A binder for this site faces a mixed chemical problem: the leucines of a helix lie among charged and polar side chains, next to a loop bearing proline and histidine. Greasy surface has to be covered without leaving polar groups stranded. The target was a bacterial DinB-like domain-containing protein, and the binder an 85-residue minibinder. All structures and binding outcomes here were predicted by computation, and none was measured.

Target sequence: MAFEHPMLLTDQPSYTPHISRLLGMMHYARETTLRAARDLNVAQLDYLPHPSGNSIGMLLAHIAAVEEGYYLGTVASHEVDWETPARALGEAGREALCGRPLEHYLNELERVRAQTLDGFLHLDDDWLHVEDTNWEEPANNYFRWFHVFEDEVNHRGQIRLLRKLFPEGL

Starting binder: GKAELISEIIAAEFVTFDDGTEENKDRLAALLQQFMDEYGGEMTPEQQERLKKAADTLMESLRASPVPTDTAYDAAAEVVEVMRS

The predicted pose of the binder on its target:
Amino acid sequence: MAFEHPMLLTDQPSYTPHISRLLGMMHYARETTLRAARDLNVAQLDYLPHPSGNSIGMLLAHIAAVEEGYYLGTVASHEVDWETPARALGEAGREALCGRPLEHYLNELERVRAQTLDGFLHLDDDWLHVEDTNWEEPANNYFRWFHVFEDEVNHRGQIRLLRKLFPEGL
Amino acid sequence: GKAELISEIIAAEFVTFDDGTEENKDRLAALLQQFMDEYGGEMTPEQQERLKKAADTLMESLRASPVPTDTAYDAAAEVVEVMRS
């Protein structure tokens, strides 16, 4: 799938209209993430702004792991372990997500997105309206997948701040 | 100490950029004021003015918009640069 004009939310071949619009928004958000993370080396990816903080590498892994969690929970109908290092972050995340090159994180983002795109080929716009009644407030798949890229945009902002906080020479 | 307060301010910046509630903004402002009260006397007049300007810009920007702006991000980074100098 290619988005020649990312600010034009149009129909996409093989996808229904509302899924197409959702995918367009997700693609634009991803482009801003990739731009924010461009050209980072391992030391920059591992930089912690404070001892209990998240690194850029942790945030990139988290973006991929959250999207995959929503894929597993909404598309594949599987139980999701939200306590993996990339999903929960914290000390386990800091320990597990360091010492890796940018390519590692970009490959994970790409792998998970390809899975999402493949899964969405088998869905239609009616699926976006499916609700989960076990929540304190009702939510449908449309809201859940909006939240996936809403959360990504927020973390992309945090990535931008982290880049500005690099010590001199980092 | 000073290093711990700087770390707490940085953490509060990230919390506030992640979740821009009035409570988080008020806590960040209070921490910035605490730093000026406790460590401002250790700074040159130039450093004091840089920090005050950056802190004022940061808080004005965060309160003027529900979404963090480039101005807010730049001011947050300037605050940290001055405190570390």

At the start, the binder presented helices 1 and 4, with its F14 lying against the target's P49, Q158, L161, L162 and L165. Below, mutated residues always belong to the binder, and the residues they touch to the target.

## Variant 1: T21S

T21, in a loop, had no lasting contact with the target. Grafting T21S onto the starting design improved its predicted grip, making this the current lead. S21 also stayed clear of the target, and although binder Y73 picked up target R160, the contacts offered no clear explanation.

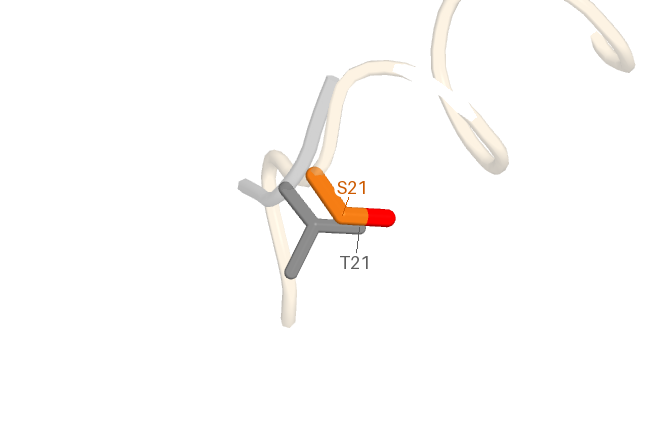
T21S, with no target residue near enough to draw; close-ups show old side chains in gray, new ones in orange and target residues in blue. These views use one predicted model apiece and draw its polar contacts as dashes; the text counts only contacts that most of the models share.

## Variant 2: E42Q and Y73F

E42 in helix 2 was off the interface, while Y73 in helix 4 lay against G157, R160, L161 and K164. The pair was neutral for predicted binding and was not kept. Q42 touched nothing on the target and F73 retained the same partners, suggesting that the tyrosine hydroxyl was dispensable.

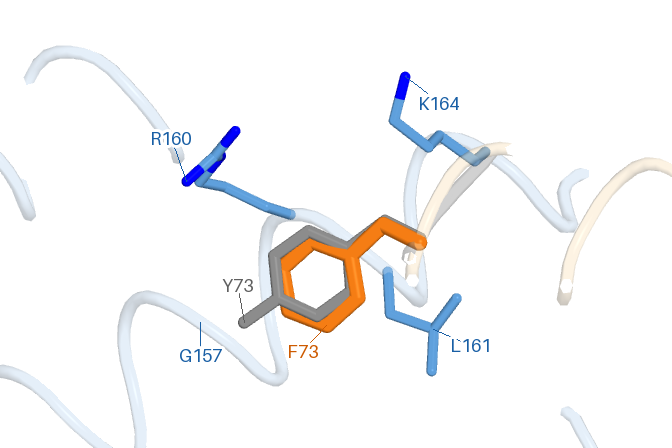
Y73F beside target G157, R160, L161 and K164.

## Variant 3: F17V, A76T and A77P

F17 in helix 1 rested on L161; in helix 4, A76 grazed L161 and A77 met K164. With these mutations the binder was predicted to bind far more loosely, and no reliable pose emerged. Proline probably disrupted helix 4, though losing the F17 ring may also have mattered.

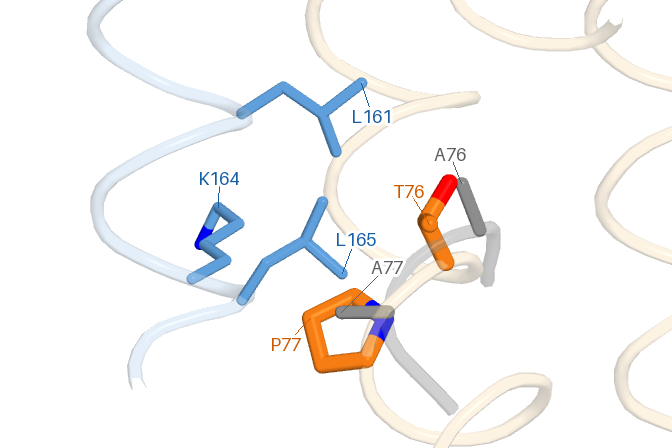
A77P and A76T, laid onto the earlier pose, near target L161, K164 and L165.

## Variant 4: A11Y, Y73F and A76M

A11 in helix 1 touched H50, Y73 covered G157, R160, L161 and K164, and A76 only brushed L161. This binder was a stronger predicted hit and became the current lead. Y11 reached H50, S52 and G53, M76 settled onto L161, and F73 kept its partners. Binder S7 and E8 gained hydrogen bonds to the target's P49 backbone and H50. Wider coverage of that loop may have helped, but no mutation could be credited alone.

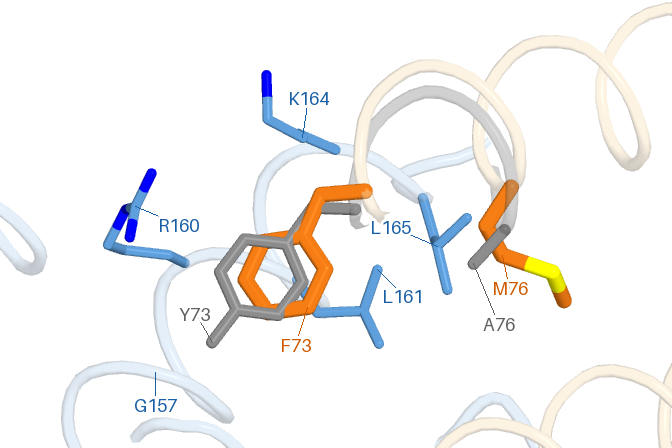
Y73F and A76M with target G157, R160, L161, K164 and L165.

## Variant 5: I10E, F17L and R84V

In helix 1, I10 contacted P49 and L165, and F17 contacted G157 and Q158. R84 in helix 4 touched P167 and hydrogen-bonded to Y47 and the L165 backbone. For this trio, predicted binding was much lower, with no dependable pose. Placing a charge against nonpolar residues and removing the arginine's hydrogen bonds were both plausible costs.

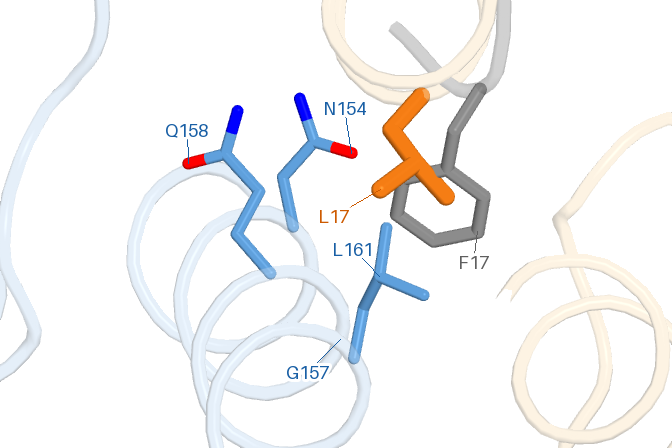
F17L near target N154, G157, Q158 and L161.

## Variant 6: Y11R and F73W

Y11 spanned H50, S52 and G53, and F73 lay on G157, R160, L161 and K164. In the presence of these mutations, modelled binding appeared greatly diminished. R11 reached only H50, and the hydrogen bonds from binder S7 and E8 disappeared. W73 kept the same partners, but its bulk may have fitted poorly; the two effects could not be separated.

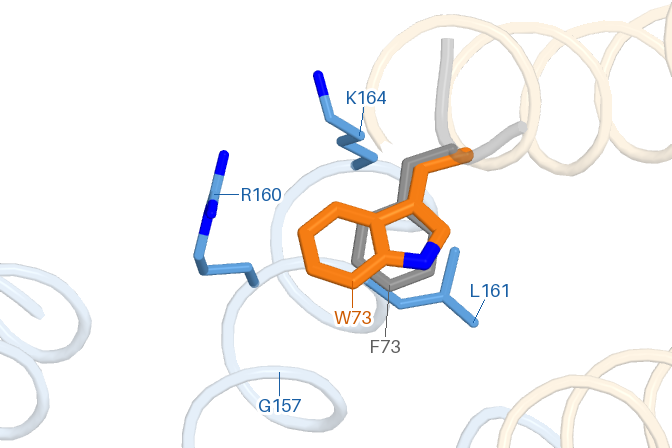
F73W against target G157, R160, L161 and K164.

## Variant 7: Y11A and E13M

Y11 still spanned H50, S52 and G53, while nearby E13 leaned on L161. Grafting both mutations onto the current lead improved its predicted grip, and they were carried forward. A11 touched only H50, and M13 had no stable partner. Binder F14 regained target P49, and binder D18 hydrogen-bonded to target Q158. Taking a carboxylate away from leucine may have helped. The S7 and E8 hydrogen bonds vanished here too, so their loss alone was unlikely to explain variant 6.

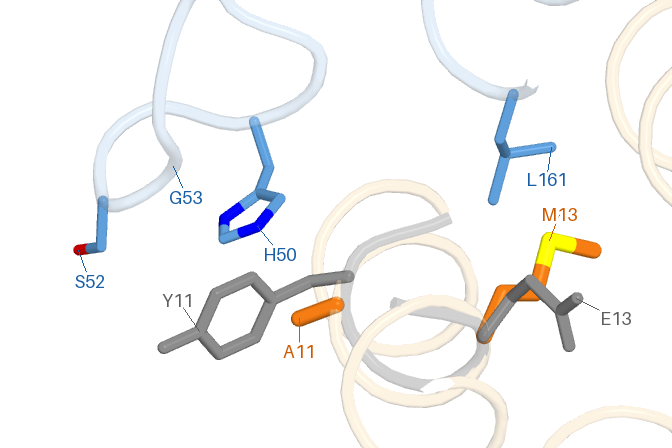
Y11A and E13M with target H50, S52, G53 and L161.

## Variant 8: V15A, M76A and M83Q

M76 rested on L161, whereas V15 in helix 1 and M83 in helix 4 had no persistent target contact. The combination was favorable for predicted binding and became the current lead. A76 still touched L161, and A15 and Q83 stayed off the interface. Binder F17 gained target L161 and a backbone hydrogen bond to target N154, which binder P68 now also touched. The binder may have seated itself better, through no identifiable single mutation.

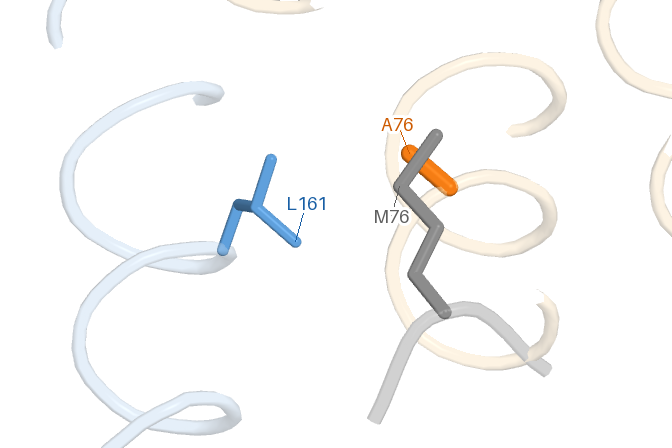
M76A beside target L161.

## Variant 9: F14L, F17Y and A76P

F14 sat among P49, Q158, L161, L162 and L165. F17 engaged N154, Q158 and L161, and A76 touched L161. This variant was predicted to bind far more loosely and yielded no trustworthy pose. A proline within helix 4 was again a suspect, as was the missing F14 ring.

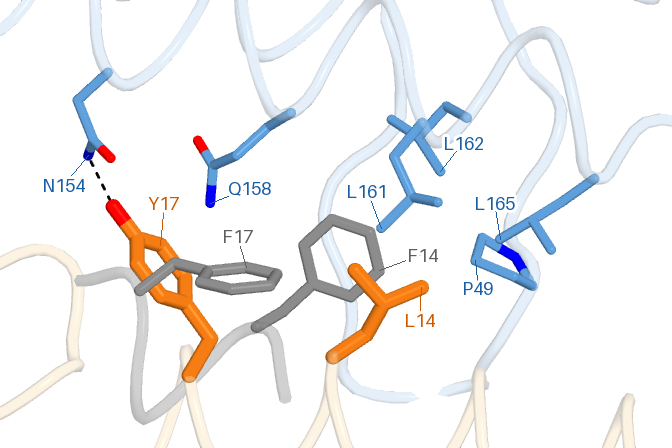
F14L and F17Y with target P49, N154, Q158, L161, L162 and L165.

## Variant 10: P68A and A77M

P68, in the loop before helix 4, touched N154, and A77 met K164. The resulting binder was a much weaker predicted hit than the current lead. A68 lost its contact, while M77 reached L161 as well as K164. The salt bridge from binder D70 to target R160 disappeared, perhaps because a looser loop or the longer side chain displaced helix 4.

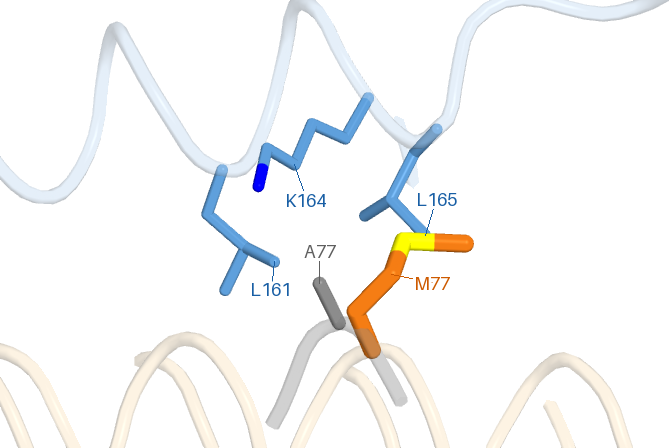
A77M near target L161, K164 and L165.

## Variant 11: F14L, D74Y and V80Y

F14 occupied the leucine-rich patch; in helix 4, D74 formed a salt bridge with K164 and V80 touched L165. For this set, computed binding was far lower. L14 only skimmed P49, L161 and L162, Y74 merely grazed R160, and Y80 stayed on L165. An underfilled patch and a lost charge pair were likely contributors.

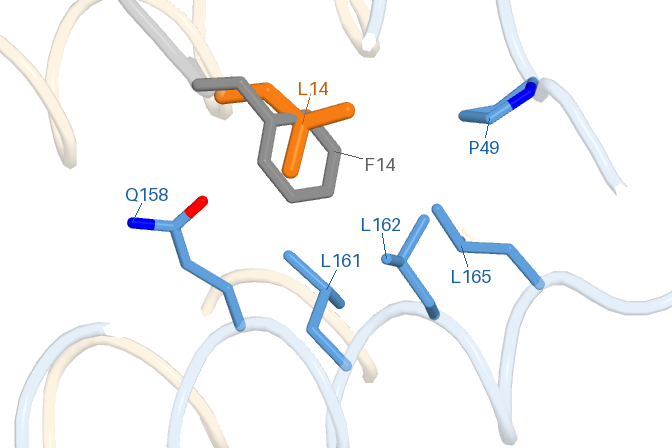
F14L with target P49, Q158, L161, L162 and L165.

## Variant 12: I10V and F14M

I10 touched P49, which F14 also contacted along with Q158 and the leucines. With these mutations, predicted binding appeared diminished. V10 touched P49 and L165, while M14 held Q158, L161 and L162 but lost P49 and L165. Flexible methionine seemed an incomplete substitute for a broad ring, although I10V may have shared the cost.

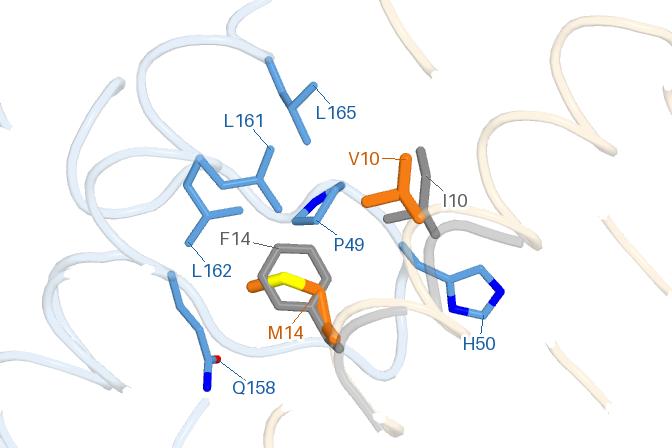
F14M and I10V with target P49, H50, Q158, L161, L162 and L165.

## Variant 13: F73Q

F73 now lay over N154, G157 and Q158. Grafting F73Q onto the current lead greatly loosened its predicted grip. Q73 hydrogen-bonded to the G157 backbone and touched L161 and K164, but binder F17 and D18 lost their contacts with target Q158. Glycine leaves a flat spot on a helix, and this lone mutation suggested that a phenyl ring suited it better than a polar amide.

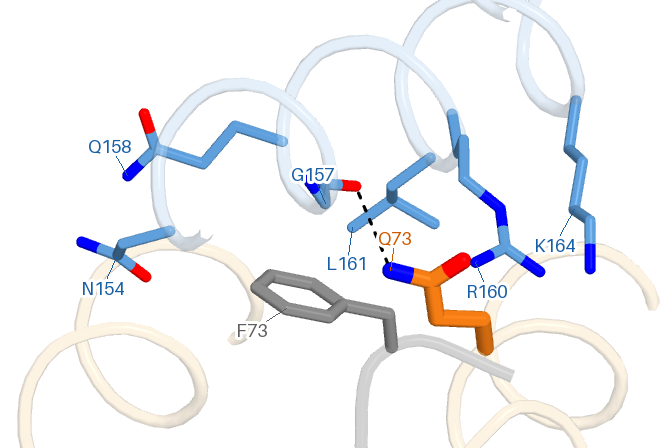
F73Q with target N154, G157, Q158, R160, L161 and K164.

## Variant 14: A11Q, F14K and R84M

A11 touched H50, F14 covered the leucine patch, and R84 hydrogen-bonded to the L165 backbone. Together the mutations were strongly unfavorable for predicted binding, and the pose was uncertain. Burying a lysine among leucines was the likeliest problem, though it was not tested alone.

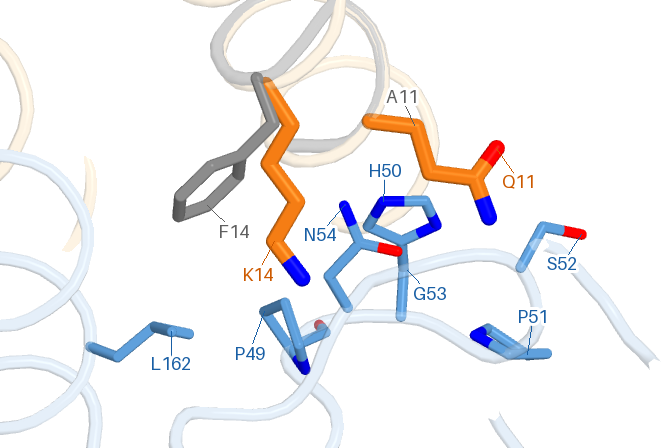
F14K and A11Q, laid onto the earlier pose, near target P49, H50, N54 and L162.

## Variant 15: D18P

D18 in helix 1 hydrogen-bonded to Q158. With D18P, the binder was expected to bind much more loosely. P18 touched N154, while binder F17 lost its backbone hydrogen bond to that residue and binder P68 lost contact with it too. Proline could not replace the aspartate's hydrogen bond and probably distorted the local backbone.

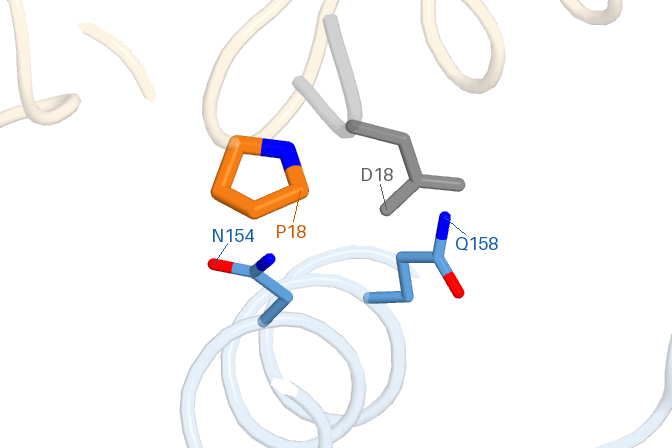
D18P near target N154 and Q158, with the old binder laid onto the new pose.

## Variant 16: Y39S and T71V

Neither Y39 in helix 2 nor T71 in helix 4 had a lasting target contact. This binder was a far weaker predicted hit than the current lead. The new residues also stayed off the interface, yet binder F17 and D18 lost target Q158. Direct contacts did not explain this; the binder's own packing may have been disturbed.

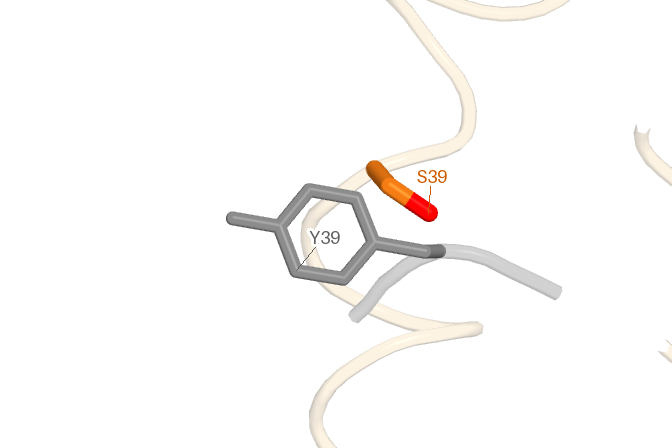
Y39S, with no target residue near enough to draw.

## What the target wants

The best design was variant 8, which carried E13M, V15A, T21S, Y73F and M83Q relative to the start. Its predicted binding was far better, and its interface was modelled with confidence.

Final binder: GKAELISEIIAAMFATFDDGSEENKDRLAALLQQFMDEYGGEMTPEQQERLKKAADTLMESLRASPVPTDTAFDAAAEVVEVQRS

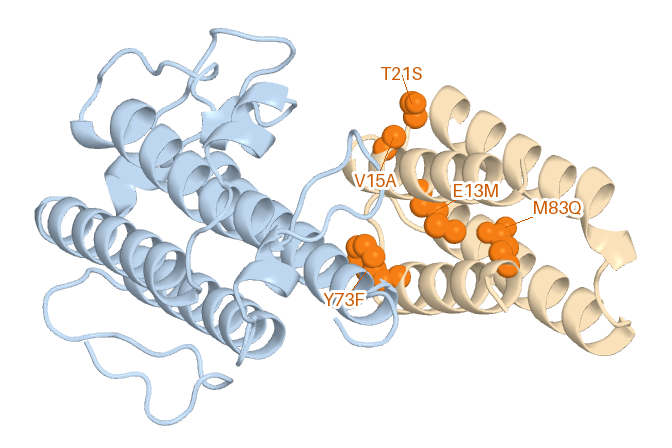
The final complex, with the target pale blue, the binder pale orange and side chains that differ from the start as orange spheres.

The predictions favored phenylalanine at binder position 14, against the target's leucine patch, and a phenyl ring at 73, over target G157. Around these, the best design placed nonpolar I10, F17 and V80 on target P49, L161 and L165 respectively, with alanines at 11, 76 and 77, although larger residues at 11 and 76 had also appeared in a lead.

At the polar rim, the favored arrangement paired binder D70 with target R156 and R160, D74 with K164, D18 with Q158, and R84 with the L165 backbone, while binder P68 rested on target N154.

The predictions argued against prolines in the contact helices, charges facing the leucines, and replacing the rings at 14 or 73 with nonaromatic side chains. Much of this evidence came from combined mutations, and even residues away from the interface could not be assumed free to change.